# Interface mutations in a minibinder against a Chloroflexota muconolactone isomerase domain-containing protein

Target sequence: MRFLVTSIQTVPPPPEAALGLFDALSAWAKAHKEQGKLEQIWSFAGLQGGGGIANVATLEELDALMAGFPLAPFSHTEVYPLVDLEPSLEQVKQAIRAMMPPS

Starting binder, 78 residues: MSEELVRRIFRHLDYAVDTGNEPTAIALMRILAAYYTKREGEHPRLYEYARRFLEADRAGDEEEVMRYIRLMLEEARS

Co-folded model of the target and the binder:
């Protein structure tokens, strides 16, 4: 299962703690990339935030991944479940066809 | 640092400990320790655990670091 995860800083961490938090963020990202649980990870240009793709087997695994995110107390985080585009569009098209009058 | 932010840090610290995210737990606990080492009169037990945590952290004693993190969490719940 894949999820788009985004996080935007809403409260600055104490300045004296910031380096330690970013070190913890780097360790968190590295560990979960090595496990295959994080794919592509980015910082947002011009915004204090970032995002990535979580690839996990269960919602409990997603929960554990997010529980390690060091900036969570200082951030607004959003999670969007992902499906492949083409199968999703085909289901929508079939539903629309079923509602269409016979021609 | 507001009381609401302190509560959010504690909540996430608890999650990090429960899921074995020790680098995150230590980073969050350092913030709480800096906060509570200035507040002995208001929070004498949290002050004591914060002080002991900082001693263990400086010594590189990972077992004692995690012990005082867990004591901190237990005290915050009571």
């Amino acid at each position: 299962m894949r999820f788009l995860v985004t996080s935007i800083q809403t409260v600055p961490p104490p300045p004296e703690a910031a380096l330690g938090l970013f070190d913890a963020l780097s360790a968190w990202a590295k560990a979960h990339k090595e496990q295959g649980k994080l794919e592509q990870i980015w910082s947002f240009a011009g915004l204090q935030g970032g995002g990535g793709i979580a690839n996990v087997a269960t919602l409990e695994e997603l929960d554990a991944l997010m529980a390690g995110f060091p900036l969570a107390p200082f951030s607004h985080t959003e999670v969007y479940p992902l499906v492949d585009l083409e199968p999703s569009l085909e289901q929508v098209k079939q539903a629309i066809r079923a509602m269409m009058p016979p021609s | 640092m507001s009381e609401e932010l302190v509560r959010r840090i504690f909540r996430h610290l608890d999650y990090a400990v429960d899921t074995g995210n020790e680098p995150t737990a230590i980073a969050l606990m350092r913030i709480l320790a800096a906060y509570y080492t200035k507040r002995e009169g208001e929070h004498p037990r949290l002050y004591e655990y914060a002080r002991r945590f900082l001693e263990a952290d400086r010594a590189g004693d990972e077992e004692e670091v995690m012990r005082y993190i867990r004591l901190m969490l237990e005290e915050a719940r009571s």

The site on the target was largely nonpolar. It comprised a loop bearing Val11 and Pro14, a helical stretch from Glu16 to Ala27, and a segment running from helical Ala64, Ala67 and Gly68 through a loop containing Phe69, Pro70, Ala72, Pro73 and Phe74 to Ser75. The starting binder approached it with its first two helices, combining hydrophobic contacts with hydrogen bonds to the target backbone.

All structures and effects were computed rather than measured, by comparing how favorably the predicted interfaces were rated. At each step a script mutated the template, meaning the best design so far. Mutations always refer to the binder.

## p.Ile9Gln

The p.Ile9Gln mutation gave a far poorer predicted binder, and the starting design remained the template. Ile9, in helix 1, had rested against target Pro73 and Phe74, whereas the variant could not be placed reliably. A polar amide was probably a poor partner for these nonpolar rings.

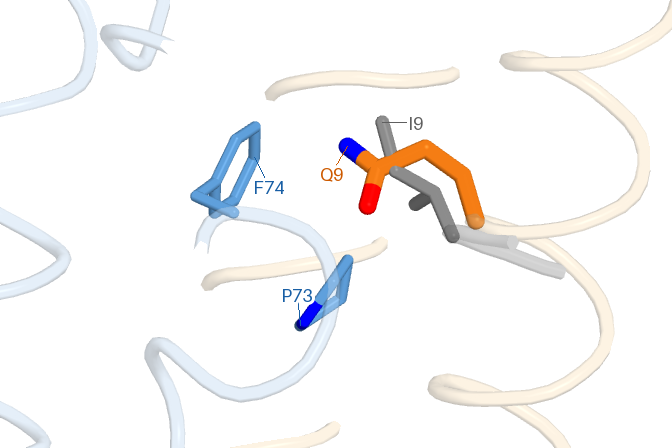
The p.Ile9Gln variant overlaid on the template pose near target Pro73 and Phe74, with the old side chain gray, the new one orange and target residues blue. Only one of the repeated predictions is pictured each time, with dashes for its possible hydrogen bonds; only those that persist from model to model count as bonds in the text.

## p.Ala16Leu

With p.Ala16Leu, the design was a much poorer predicted binder and was discarded. Ala16, in helix 1, had only grazed target Ala67, and leucine left the binding arrangement uncertain. The position may have lacked room for a larger side chain.

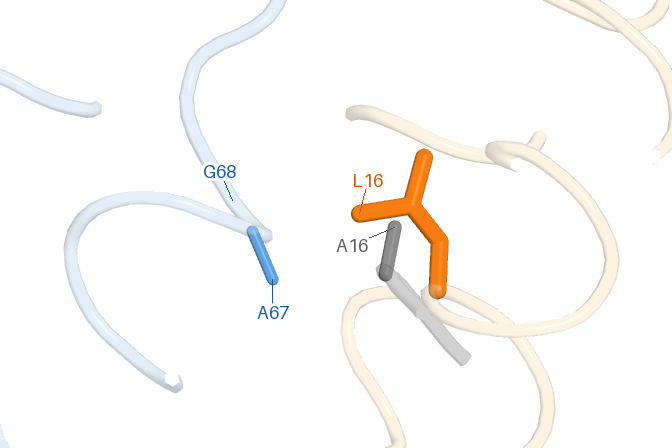
The p.Ala16Leu mutation beside target Ala67 and Gly68.

## p.Arg8Ser and p.Ile31Thr

Combining p.Arg8Ser with p.Ile31Thr produced a far poorer predicted binder, which was not kept. Arg8, in helix 1, had lain against target Pro73 and hydrogen-bonded to the backbone of Pro73 and Ser75. Ile31, in helix 2, had touched target Pro14, Ala17, Leu21 and Phe74. No dependable complex emerged. Serine lacks the reach of arginine and threonine is more polar than isoleucine, but their effects could not be separated.

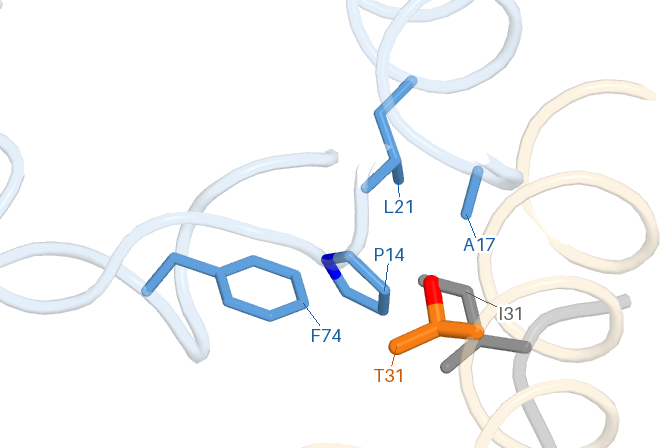
The p.Ile31Thr mutation with target Pro14, Ala17, Leu21 and Phe74.

## p.Pro23Leu

The p.Pro23Leu variant was a better predicted binder and became the template. Near the beginning of helix 2, proline had brushed target Ala24, and leucine brushed both Ala24 and Ala27. A longer nonpolar side chain plausibly suited these alanines, although such faint contacts did not fully explain the gain.

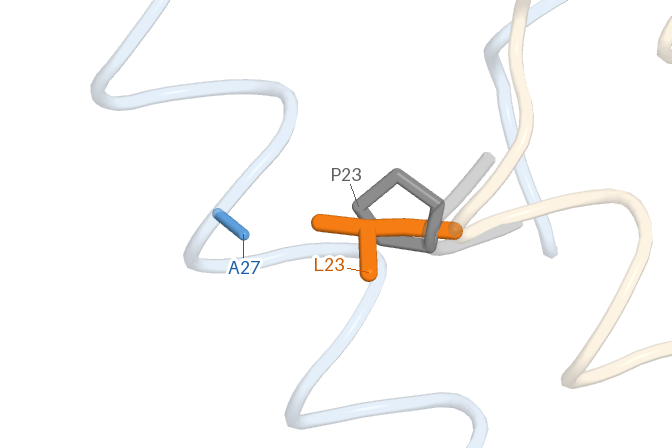
The p.Pro23Leu mutation near target Ala27.

## p.Leu5Phe and p.Arg8Met

A far poorer predicted binder resulted from p.Leu5Phe with p.Arg8Met, so the template stood. In helix 1, Leu5 had contacted target Phe74, while Arg8 had lain along target Pro73 and bonded to its backbone. The variant's position on the target was unresolved. Methionine cannot donate that hydrogen bond, and phenylalanine may have crowded its neighbors; either could have been responsible.

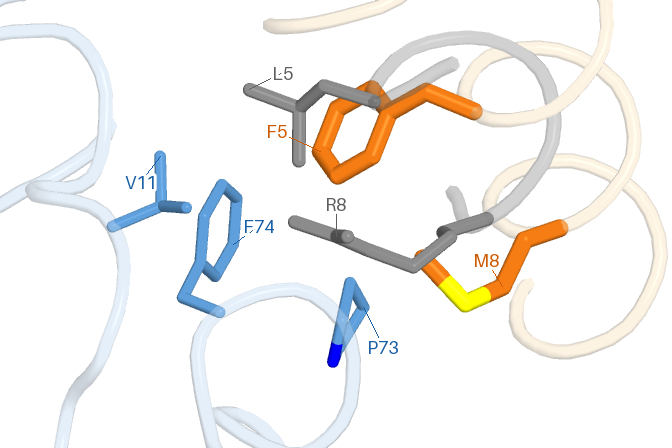
The p.Leu5Phe and p.Arg8Met mutations with target Val11, Pro73 and Phe74.

## p.Ala27Pro

Introducing p.Ala27Pro made the design a poorer predicted binder, and it was set aside. Binder Ala27, in helix 2, had skimmed target Gly20, Leu21 and Ala24; proline sat more firmly against Ala17, Gly20 and Leu21. Binder Leu5, Tyr15 and Leu23 also gained contacts. However, binder His12 lost its contact with target Ala67 and its hydrogen bond to the Phe69 backbone, and Tyr15 lost a bond to the target Asp63 backbone. A closer fit at helix 2 apparently came at a cost to helix 1 in this template.

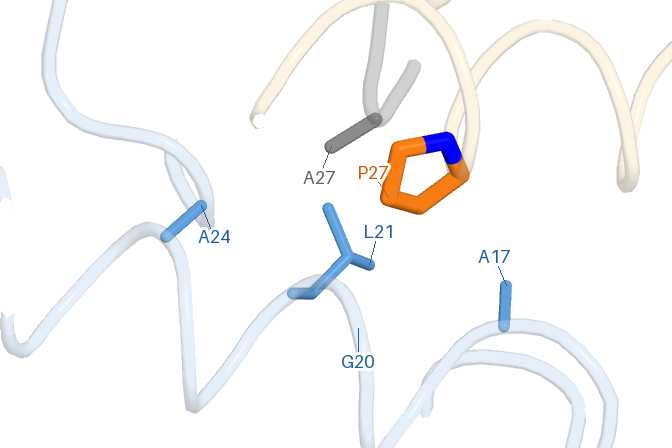
The p.Ala27Pro mutation with target Ala17, Gly20, Leu21 and Ala24.

## p.His12Asn

The p.His12Asn mutation yielded a much poorer predicted binder and was not retained. His12, in helix 1, had hydrogen-bonded to the backbone of target Ala67 and Phe69 and touched Ala67, Ala72 and Pro73. Asparagine kept only the Pro73 contact. Binder Arg8 gained bonds to the target backbone and Leu5 reached target Pro73, but binder Tyr15, Thr19 and Asn21 lost interactions with target Asp63, Ala67 and Gly68, respectively. In this setting, the shorter side chain seemed unable to hold that end of the interface.

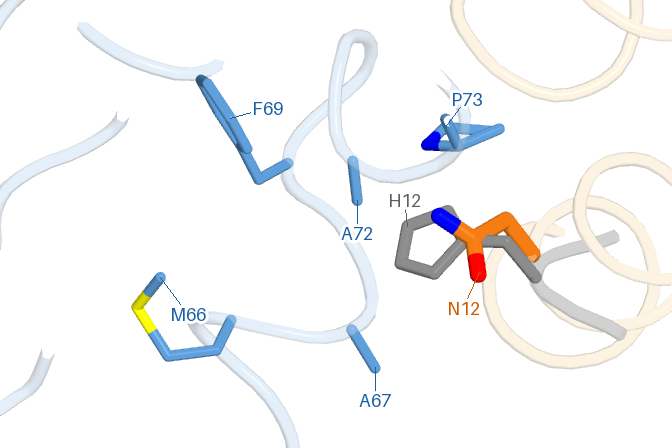
The p.His12Asn mutation with target Met66, Ala67, Phe69, Ala72 and Pro73.

## p.Ile31Ala

A better predicted binder came from p.Ile31Ala, which joined Leu23 in the template. Isoleucine had touched target Pro14, Ala17, Leu21 and Phe74, while alanine met only Pro14. Elsewhere, binder Leu5 gained target Val11 and Pro73, and Tyr15 gained target Gly68, although His12 lost its Ala67 contact and its backbone hydrogen bonds. Removing bulk from helix 2 may have let the binder settle differently, so that a residue with fewer contacts served the whole interface better.

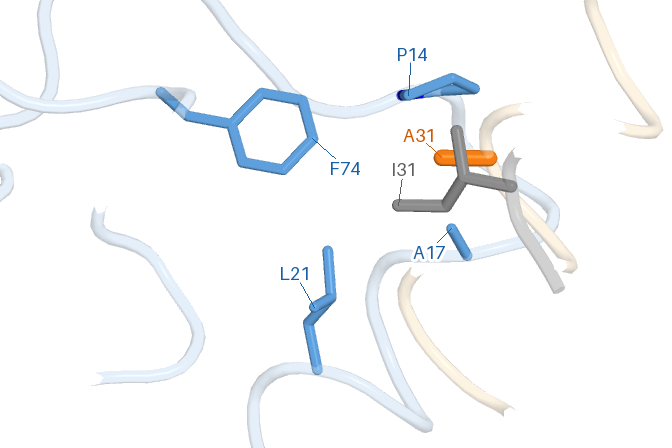
The p.Ile31Ala mutation with target Pro14, Ala17, Leu21 and Phe74.

## p.Leu5Val and p.Thr24Ile

Together, p.Leu5Val and p.Thr24Ile gave a poorer predicted binder, and neither was kept. Valine preserved the contacts of Leu5 with target Val11 and Phe74 but no longer reached Pro73. In helix 2, isoleucine met target Pro70 as threonine had. Binder His12 regained its contact and hydrogen bond with target Ala67. The shorter reach at position 5 or the missing hydroxyl at position 24 might have outweighed that recovery.

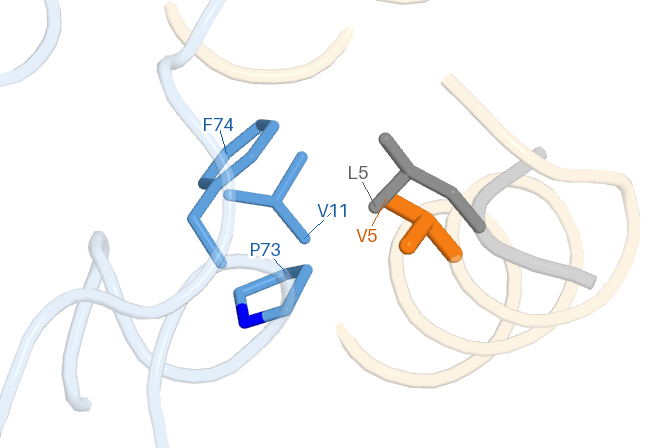
The p.Leu5Val mutation with target Val11, Pro73 and Phe74.

## p.Val6Leu

The p.Val6Leu variant was an essentially equivalent predicted binder, leaving the template unchanged. Neither side chain at this helix 1 position engaged the target consistently. Binder Arg8 gained bonds to the backbone of target Ala72 and Ser75, without evident benefit.

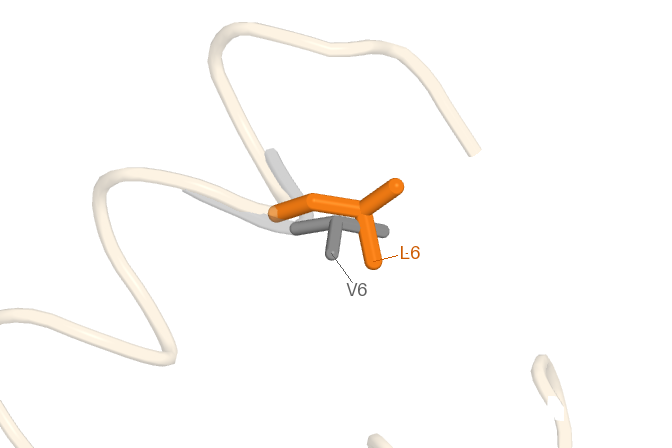
The p.Val6Leu mutation, with no target residue close enough to be drawn.

## p.Tyr15Phe

After p.Tyr15Phe, the design was a comparable predicted binder, and tyrosine was retained. In helix 1, Tyr15 had lain over target Ala67 and Gly68; phenylalanine did likewise and also reached Ala64. The hydroxyl appeared dispensable here, as either ring could cover these small residues.

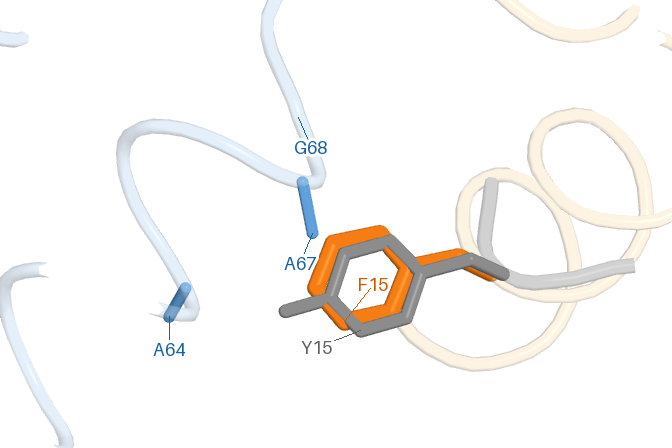
The p.Tyr15Phe mutation with target Ala64, Ala67 and Gly68.

## p.Asn21Leu and p.Thr24Val

Pairing p.Asn21Leu with p.Thr24Val made a far poorer predicted binder, which was dropped. Local contacts hardly changed: binder residue 21, in the loop between the helices, still grazed target Gly68, and residue 24 still met target Pro70. Yet binder Leu5, His12 and Tyr15 lost contact with target Val11, Ala72 and Gly68, respectively. Asparagine and threonine often stabilize turns and helix ends through hydrogen bonds, so losing either may have disturbed the alignment of the helices.

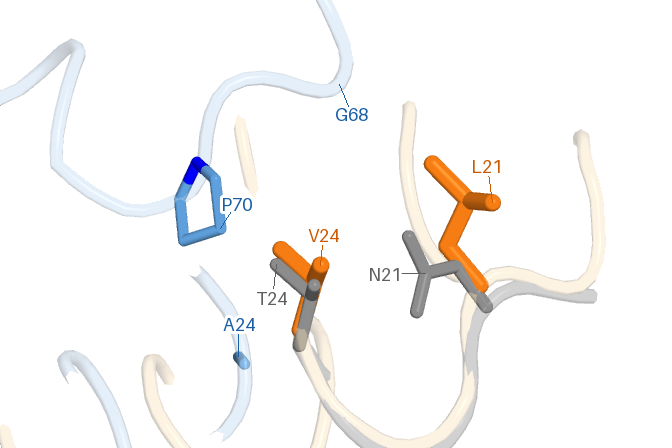
The p.Asn21Leu and p.Thr24Val mutations with target Ala24, Gly68 and Pro70.

## p.His12Asn and p.Ala27Pro

Applied together, p.His12Asn and p.Ala27Pro produced a better predicted binder, and both entered the template. His12 had by then been touching target Ala72 and Pro73 without hydrogen bonding; asparagine kept Pro73 and bonded to the Ala67 backbone. Proline met target Gly20 and Leu21, as alanine had. Binder Arg30 gained target Glu16, while Leu28 lost target Pro73.

Each mutation had been unfavorable alone, but in a template that still carried Ile31. With Ala31 present, histidine had no backbone bonds left to lose, which may have made asparagine useful. The reversal could have reflected this altered background, cooperation between the mutations, or both.

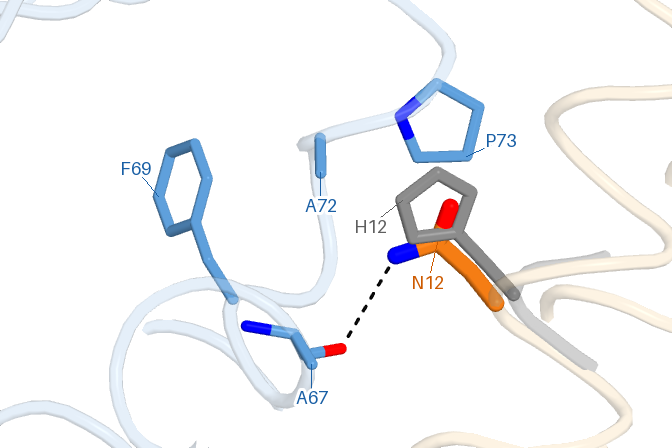
The p.His12Asn mutation with target Ala67, Phe69, Ala72 and Pro73.

## p.Leu28Glu

The p.Leu28Glu mutation left a much poorer predicted binder and was rejected. Leu28, in helix 2, had pressed against target Leu21, and with glutamate no trustworthy binding geometry was found. Burying a carboxylate against this hydrophobic surface was probably costly.

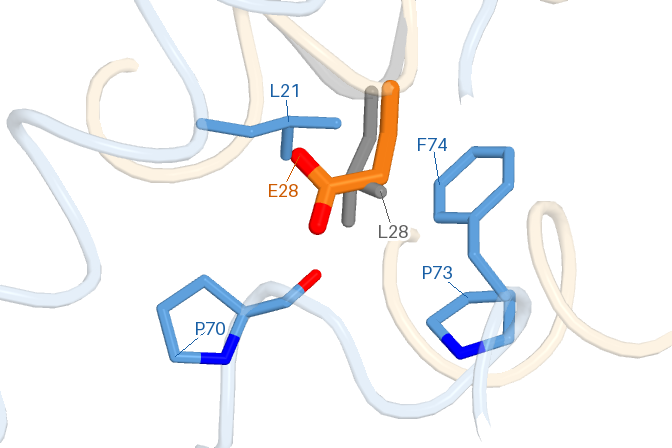
The p.Leu28Glu variant overlaid on the template pose, with target Leu21, Pro70, Pro73 and Phe74.

## p.Glu48Tyr

Neither a better nor a poorer predicted binder emerged from p.Glu48Tyr, and the template was kept. Position 48, in helix 3, made no lasting target contact with either residue, which likely explained its tolerance of very different chemistry.

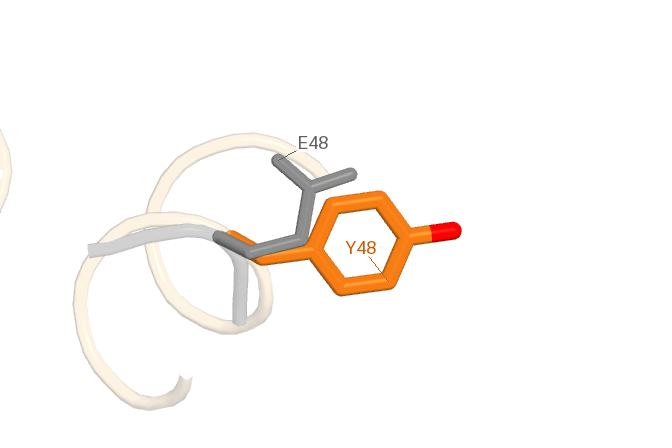
The p.Glu48Tyr mutation, with no target residue near enough to be shown.

## p.Arg8Asp

The p.Arg8Asp variant was a poorer predicted binder and was not carried forward. Arg8 had hydrogen-bonded to the backbone of target Ala72, Pro73 and Ser75. Aspartate still touched Pro73 but formed none of these bonds, and binder Asn12 lost its bond to target Ala67. This suggested that the loop favored a long hydrogen-bond donor, since a short carboxylate cannot donate to backbone carbonyls.

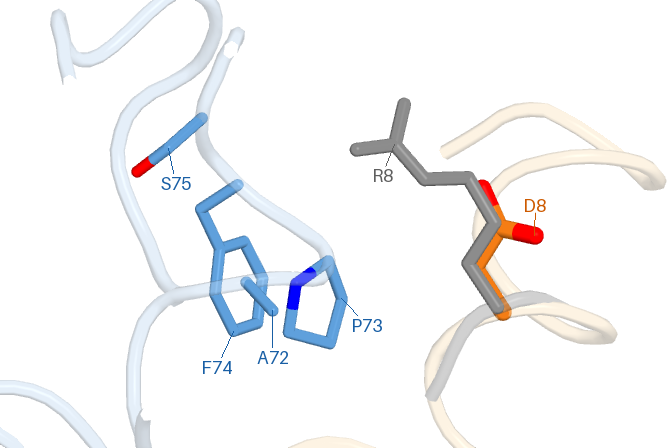
The p.Arg8Asp mutation with target Ala72, Pro73, Phe74 and Ser75.

## p.Arg8Met and p.Pro27Arg

With p.Arg8Met and p.Pro27Arg, the design became a far poorer predicted binder, so both were discarded. Arg8 had bonded to the target backbone around Pro73, and Pro27 had sat against target Gly20 and Leu21. The variant could not be positioned with any certainty. Losing the donor at position 8 and placing a large charged residue against a nonpolar helix were both plausible causes.

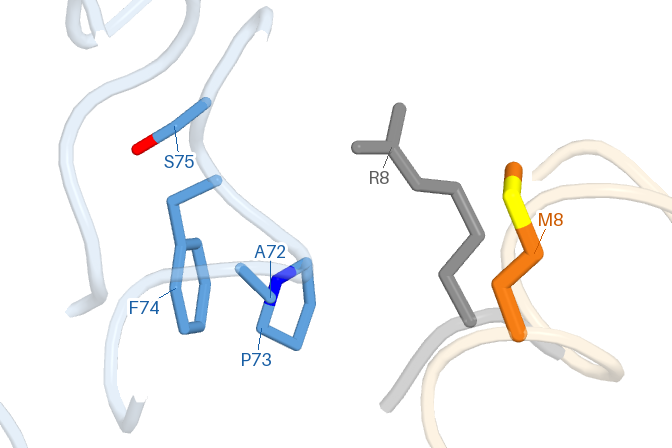
The p.Arg8Met mutation overlaid on the template pose, with target Ala72, Pro73, Phe74 and Ser75.

## p.Ile9Ser and p.Ala31Tyr

The combination of p.Ile9Ser and p.Ala31Tyr was a much poorer predicted binder and was not adopted. Serine only skimmed target Pro73 and Phe74, where isoleucine had sat firmly. Tyrosine kept alanine's contact with target Pro14 and added Phe74. Binder Met1 and Ala34 lost target Pro14 and Arg30 lost target Ala17, while Pro27 gained Ala17 and Ala34 gained Glu16. Weaker hydrophobic contact at position 9 and renewed bulk at position 31 could each have contributed.

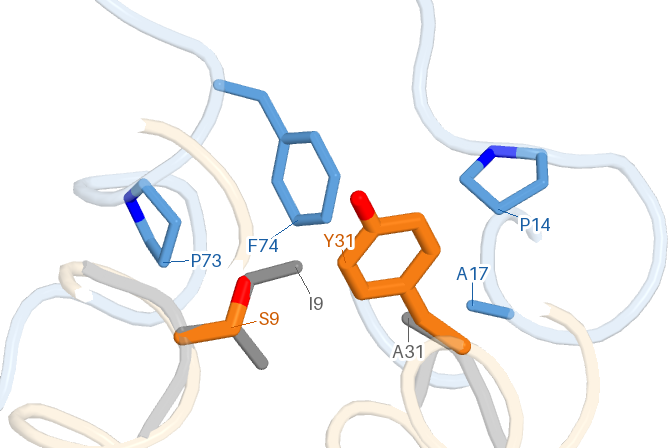
The p.Ile9Ser and p.Ala31Tyr mutations with target Pro14, Ala17, Pro73 and Phe74.

## p.Arg30Lys

The p.Arg30Lys mutation gave a similar predicted binder, and arginine stayed. Both side chains reached from helix 2 to target Glu16 and Ala17. Each is long and positively charged, which presumably suited the neighboring glutamate.

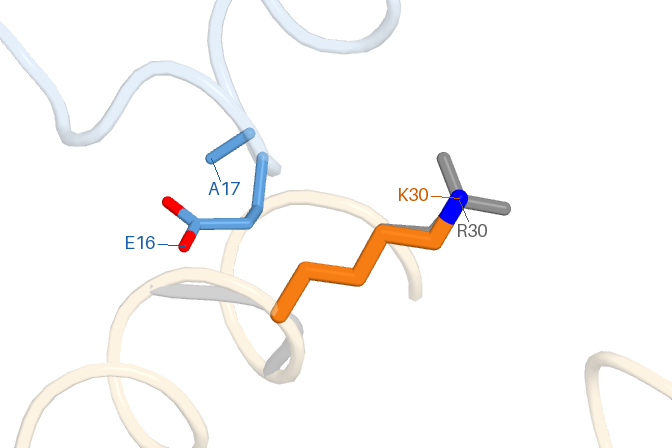
The p.Arg30Lys mutation with target Glu16 and Ala17.

## Final design and preferences of the site

The best design carried p.His12Asn, p.Pro23Leu, p.Ala27Pro and p.Ile31Ala. It was a far better predicted binder than the starting design, with a confidently modelled interface.

Final sequence: MSEELVRRIFRNLDYAVDTGNELTAIPLMRALAAYYTKREGEHPRLYEYARRFLEADRAGDEEEVMRYIRLMLEEARS

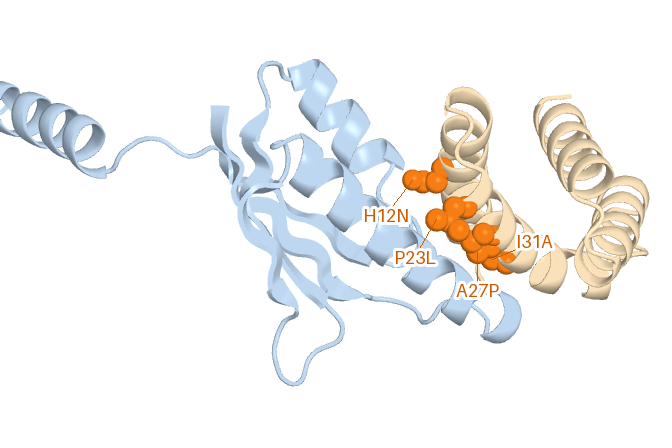
The whole final complex, with the target pale blue, the binder pale orange and side chains differing from the start shown as orange spheres.

The predictions favored a hydrophobic center, with binder Leu5 and Ile9 against target Pro73 and Phe74, and binder Leu28 against target Leu21. Around it, they favored hydrogen-bond donors for the target backbone: Arg8 for Ala72, Pro73 and Ser75, and Asn12 for Ala67. Along helix 2, they preferred leucine at position 23 and a small residue at position 31, beside target Pro14. Asn12 and Pro27 were favored only as a pair in a design containing Ala31. Either tyrosine or phenylalanine served at binder position 15, and arginine or lysine at position 30.

The predictions disfavored glutamine at binder position 9, glutamate at 28, aspartate at 8 and the bulk of leucine at 16. Less certainly, because the evidence came from paired mutations, they argued against resizing Leu5, placing a large residue at 27 or making both Asn21 and Thr24 hydrophobic.